The target was a bacterial cytoplasmic protein, or possibly one domain of it: MFKDKTVAAEISALMLEIGAKLDNSVSLVQKSCDESELNTYRSAVGEIMGRMLIDIMNPIYKQHSELKPEQLS

Its site was almost entirely helical, a hydrophobic patch bordered by charged and polar side chains. The starting binder was a nanobody, numbered sequentially here: EVQLLESGGGEVQPGGSLRLSCAASGFTSGIDIMSWYRQAPGKQREWVSTIGHFGGTDYAESVKGRFTISRDNAKNTLYLQMSSLRAEDTAVYYCAKTVFDLPGGTVSQRTYWGQGTLVTVKP

Backbone model:
């Protein structure tokens, strides 16, 4: 995805930023809400993160493998 | 078969430091969230810290600034660096891992727990 490495790098950085914010939102719910609300929310976030990884990030890294961060190995 | 195994607990003086490890084995690759919890004698288990798949971290207010969560995905290991330890940090510390089935089917999540490692901060 994205022939232009600069575009690929900018979108990859955006996806990582969104992913970290989604991680932090799960933590907010974990500390502020009951287990039932956490399980429901965390499941929804898990689906969102999975779609980001499979449909956007992995196609970028397949074409620009040098952009893939170590934390996603 | 999946397993979480905590280590690194022990006795320490007030103000001391310890590093806990949680080795994960038998898990398939995928999205996950990992956490530390603790349980002091006679108390309910409490959340300590979480690190998400994309590296977002958060901490309970009681440990913020003193504890650092990290992970090494190549070694499938979660860490908790504890500094400035206090008597109230005495507890059994548990590792937890929440895994998700990825898109392609119904999304489901499951949380796995380790057996715990004891941290004792001497009075």
């Amino acid at each position: 995805m994205f022939k232009d490495k600069t575009v690929a790098a900018e979108i990859s950085a955006l996806m990582l930023e969104i992913g970290a914010k989604l991680d932090n939102s799960v933590s907010l719910v974990q500390k502020s809400c009951d287990e039932s609300e956490l399980n429901t929310y965390r499941s929804a976030v898990g689906e969102i993160m999975g779609r980001m990884l499979i449909d956007i990030m992995n196609p970028i890294y397949k074409q620009h493998s040098e952009l893939k961060p170590e934390q996603l190995s | 078969e999946v397993q979480l195994l905590e280590s690194g607990g022990g006795e320490v003086q007030p103000g001391g430091s310890l590093r806990l490890s949680c080795a994960a084995s038998g898990f398939t690759s995928g999205i996950d969230i990992m956490s530390w919890y603790r349980q002091a004698p006679g108390k309910q288990r409490e959340w300590v810290s979480t690190i998400g798949h994309f590296g977002g971290t958060d901490y309970a207010e009681s440990v913020k600034g003193r504890f650092t969560i990290s992970r090494d995905n190549a070694k499938n290991t979660l860490y908790l660096q504890m500094s400035s330890l206090r008597a109230e940090d005495t507890a059994v510390y548990y590792c937890a891992k929440t895994v998700f089935d990825l898109p392609g089917g119904t999304v489901s999540q499951r949380t796995y727990w380790g057996q715990g490692t004891l941290v004792t901060v001497k009075p």

Its CDR1 and CDR2 covered target M49 and L53, the CDR2 backbone hydrogen-bonded to target D23, and CDR3 lay along the helix bearing target R42. All structures and effects were computed, and none was confirmed by experiment.

The first design was I33→W + G52→Y. I33 in CDR1 had rested on target V26 and R42, while G52 in CDR2 grazed target D23. It underperformed the start in silico. No reliable pose emerged, and crowding by either large ring was only a possible cause.

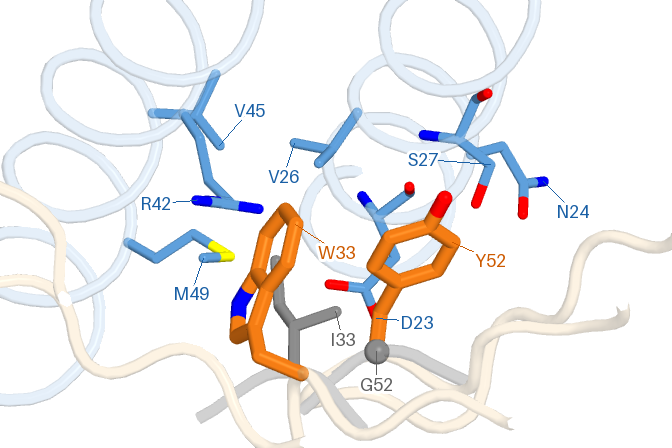
I33→W + G52→Y is overlaid on the earlier pose, with old side chains gray, new ones orange, and target residues including D23, V26 and R42 blue. Here and below, any dashes link polar atoms that lie close in one sampled model; a bond that most other predictions lack is treated as absent in the text.

F100→Y + V107→Y changed CDR3, where F100 had touched target R42 and G46, and V107 target E47. Predicted binding was essentially unchanged, and the start remained the running best. Y100 kept only R42 and Y107 met target S43, suggesting an even trade of contacts.

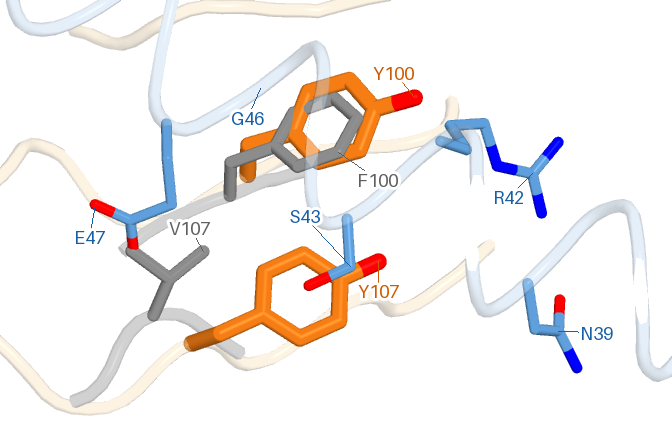
F100→Y + V107→Y is shown with target R42, S43, G46 and E47.

Next came I33→Y + H53→F. I33 had contacted target V26 and R42, and H53 in CDR2 had a backbone hydrogen bond to target D23. Predicted affinity increased, making this the running best. Y33 added a hydrogen bond to D23 and reached target M49, while F53 settled against target L53 and L72. Covering these hydrophobic residues probably helped, though the swaps' contributions could not be separated.

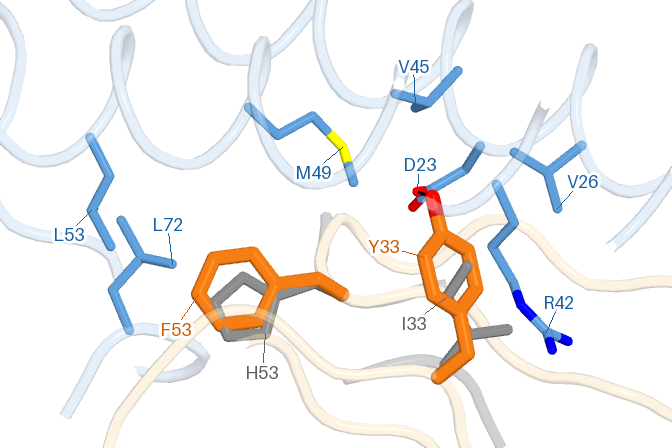
I33→Y + H53→F appears among target D23, M49, L53 and L72.

F53→P + V107→K replaced that phenylalanine and the valine beside target E47. The design was expected to be a weaker binder. P53 touched target M49 but lost both leucines and the D23 bond, and K107 formed no salt bridge with E47. Proline, lacking an aromatic ring and a backbone NH, plausibly fitted poorly.

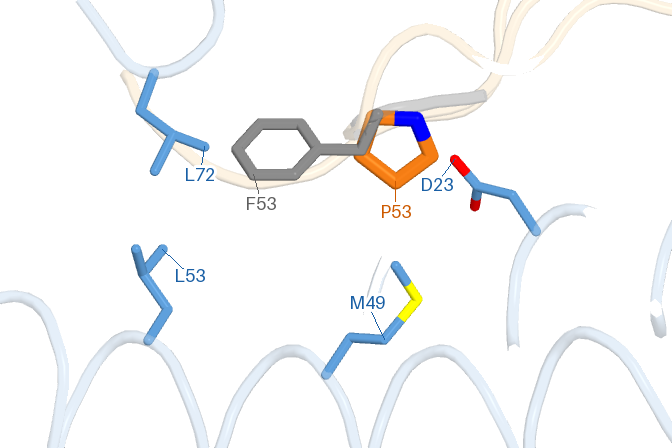
F53→P is shown near target D23, M49, L53 and L72.

Y33→I + Q109→E removed the tyrosine bonded to target D23 and a CDR3 glutamine that hydrogen-bonded to target R42 and the N39 backbone. Predicted binding was reduced. I33 touched only R42, and E109 formed a salt bridge with R42 but released N39. Glutamate lacks glutamine's hydrogen-bond donor, which may have contributed.

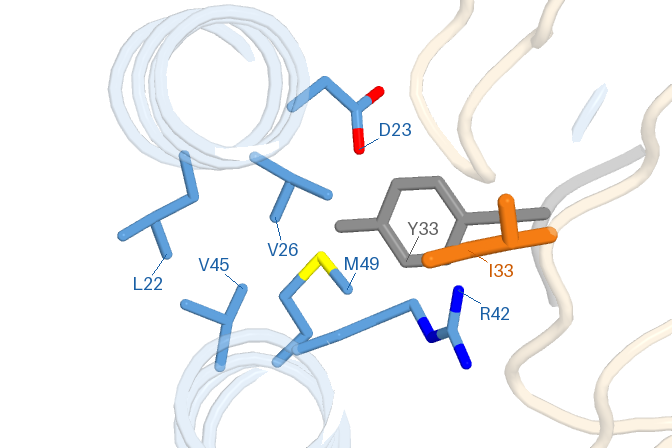
Y33→I is drawn with target D23, V26, R42 and M49.

In D58→E + T98→D, the CDR2 aspartate had paired with target K31, and the CDR3 threonine had leaned on target R42. Predicted affinity decreased. E58 kept its salt bridge and D98 made one with R42, but binder Q109 lost target N39 and binder F53 lost target L53. Those losses may have outweighed the added charge pair.

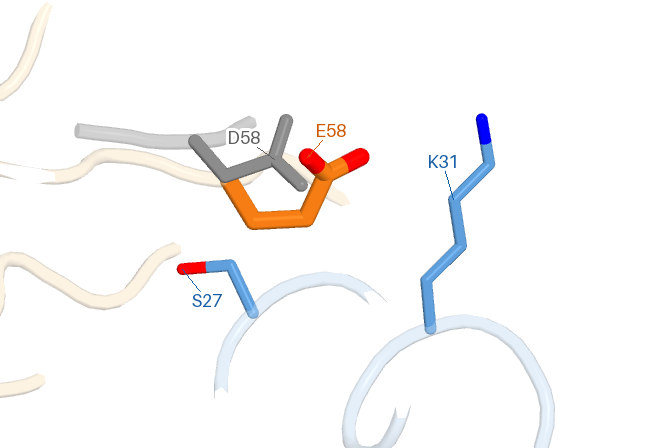
D58→E appears beside target S27 and K31.

G56→R was a single swap in CDR2, where glycine had only brushed target D23 and N24. It outperformed the running best in silico and was kept. R56 lay against target A20, D23 and N24 without a salt bridge, so the gain probably came from added packing.

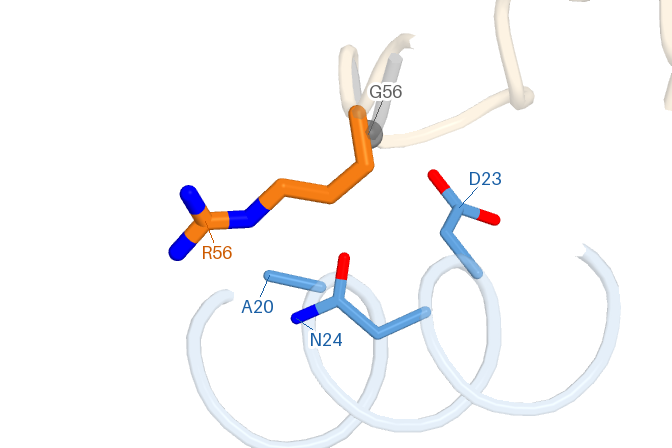
G56→R is shown with target A20, D23 and N24.

T50→A + F100→D altered a CDR2 threonine in faint contact with target Q30 and the ring on target R42 and G46. Predicted binding was greatly reduced. The complex could not be modelled confidently, leaving lost aromatic packing as a tentative explanation.

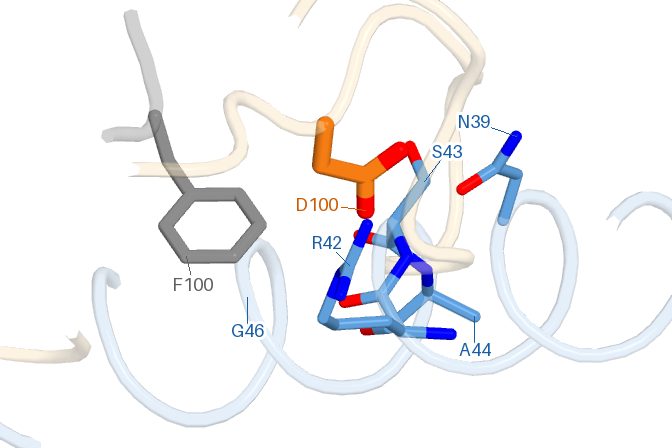
F100→D is overlaid on the earlier pose near target R42, S43 and G46.

With Y33→V + G104→S, the tyrosine had touched target D23, V26 and M49, while the CDR3 glycine had no lasting partner. This design was expected to be a much weaker binder. Its placement was uncertain; valine may have been too small, or serine may have restricted the loop.

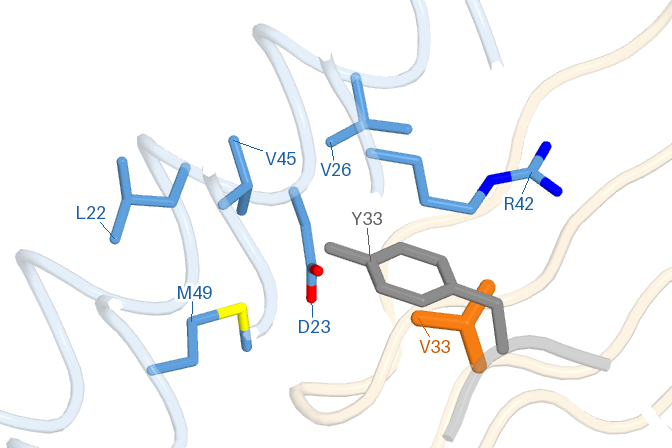
Y33→V appears with target D23, V26 and M49.

P103→T + Q109→R changed a CDR3 proline that skimmed target R51 and I54, and the glutamine bonded to target N39 and R42. Predicted affinity decreased sharply. No dependable pose resulted, although repulsion between the new arginine and target R42 was a plausible cause.

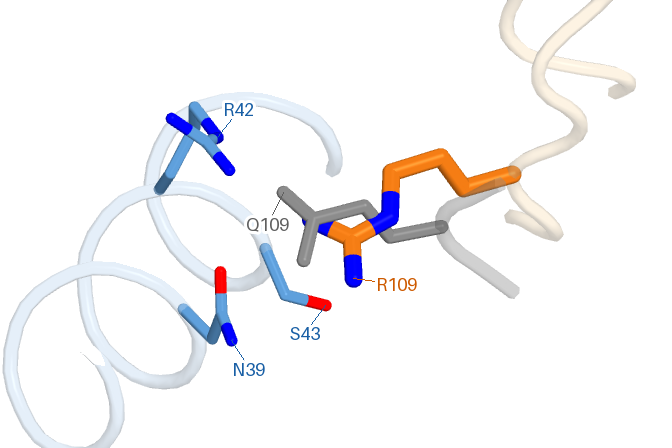
Q109→R is drawn near target N39, R42 and S43.

R56→H + F100→S replaced the arginine on target A20, D23 and N24 and the phenylalanine on target R42 and G46. It underperformed by a wide margin in silico. H56 hydrogen-bonded to N24 but left A20, S100 hardly reached G46, and binder Y33 lost its D23 bond. Removing the ring at 100 was again a likely cost.

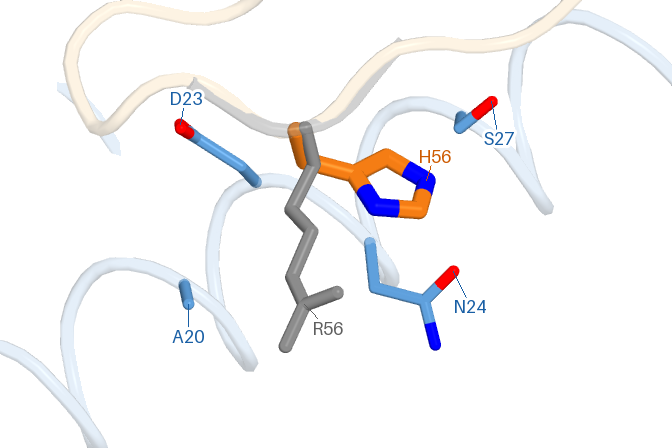
R56→H is shown beside target A20, D23 and N24.

Y59→W + P103→G involved marginal contacts, Y59 in CDR2 with target K31 and P103 with target R51 and I54. Predicted binding improved, and both swaps were carried forward. W59 still only grazed K31 and G103 had no steady partner, though binder L102 gained target E47. The contacts explained little; a more flexible loop may have let L102 settle.

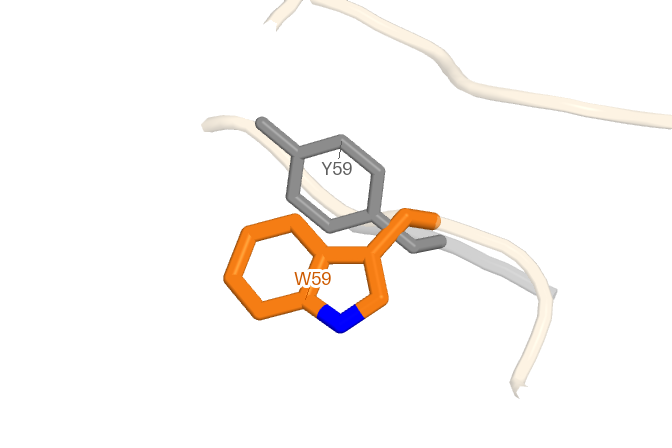
Y59→W is shown with no target residue close enough to draw.

S29→D + Q109→E changed a CDR1 serine without stable contacts and the glutamine on target N39, R42 and S43. The result was a large decrease in predicted affinity. D29 stayed unengaged, while E109 gained a salt bridge to R42 and hydrogen bonds to S43 but lost N39. That loss or the added negative charge may have mattered, but the contacts did not explain the size of the drop.

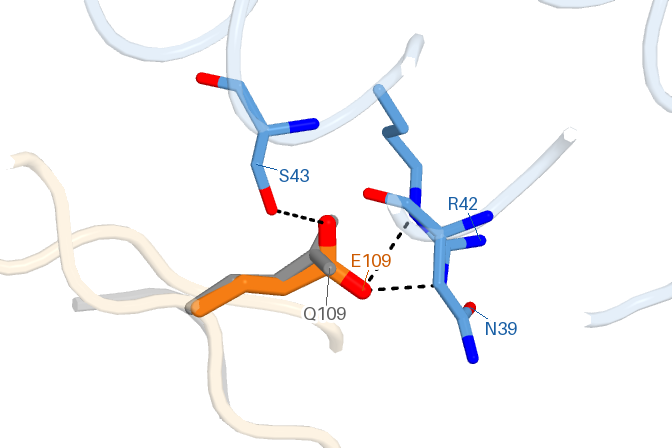
Q109→E appears with target N39, R42 and S43.

In T98→Y + F100→L, both original residues had pressed against target R42, and F100 also against target G46. Predicted binding was reduced. Y98 retained R42, L100 kept only G46, and binder Q109 lost its bond to target N39. Leucine perhaps could not cover the arginine as a flat ring did, though the bulkier Y98 might also have interfered.

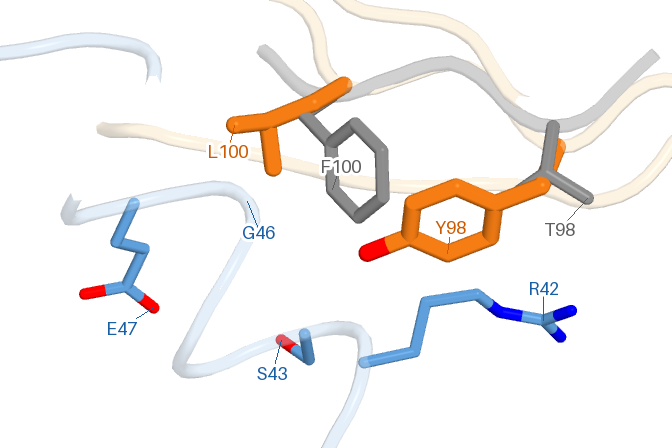
T98→Y + F100→L is drawn with target R42, S43 and G46.

I31→V + Y33→L reshaped CDR1, where I31 had covered target M49, G50 and L53, and Y33 had met target D23, V26, R42 and M49. In silico, the design underperformed severely. It gave no trustworthy pose, so poorer filling of the hydrophobic patch remained a guess.

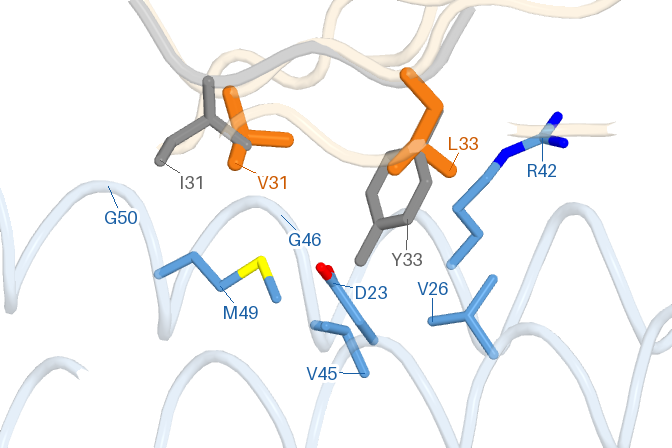
I31→V + Y33→L is overlaid on the earlier pose near target D23, V26, M49 and G50.

Y33→I + R56→V changed the same tyrosine and the arginine lying on target A20, D23 and N24. Predicted affinity increased, and the design became the running best. I33 touched only target R42, V56 preserved the arginine's contacts, and binder F53 regained its backbone bond to D23. A compact side chain apparently sufficed at 56, and the tyrosine's hydrogen bond was dispensable here. This also cast suspicion on Q109→E in its earlier pairing with Y33→I.

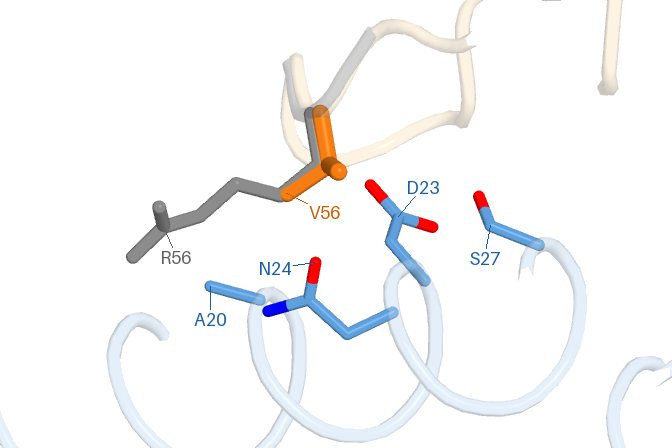
R56→V is shown with target A20, D23, N24 and S27.

That design was the best overall and was expected to be a much stronger binder than the start, with a confidently modelled interface. It carried H53→F + G56→V + Y59→W + P103→G: EVQLLESGGGEVQPGGSLRLSCAASGFTSGIDIMSWYRQAPGKQREWVSTIGFFGVTDWAESVKGRFTISRDNAKNTLYLQMSSLRAEDTAVYYCAKTVFDLGGGTVSQRTYWGQGTLVTVKP

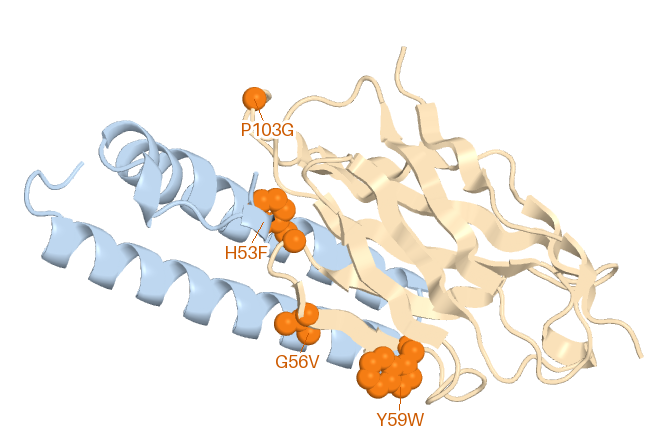
The final complex shows the target in pale blue and the binder in pale orange, with side chains that differ from the start as orange spheres.

Overall, the predictions favored a binder whose CDR2 backbone, from 53 to 56, hydrogen-bonded to target D23, while hydrophobic I31, F53 and F54 covered the patch around target M49 and L53. They preferred a side chain at binder position 56 that packed against target A20, D23 and N24, the only gain isolated by a single swap, and accepted isoleucine or tyrosine at 33. Binder D58 paired with target K31, while the region around target R42 suited an aromatic ring at 100 and a neutral, hydrogen-bonding glutamine at 109. W59 and G103 were favored as a pair, for unclear reasons.

Although the evidence came from paired swaps, the predictions argued against proline at 53, tryptophan, valine or leucine at 33, nonaromatic residues at 100, and either charge at 109. New salt bridges to target R42 never accompanied better predicted binding.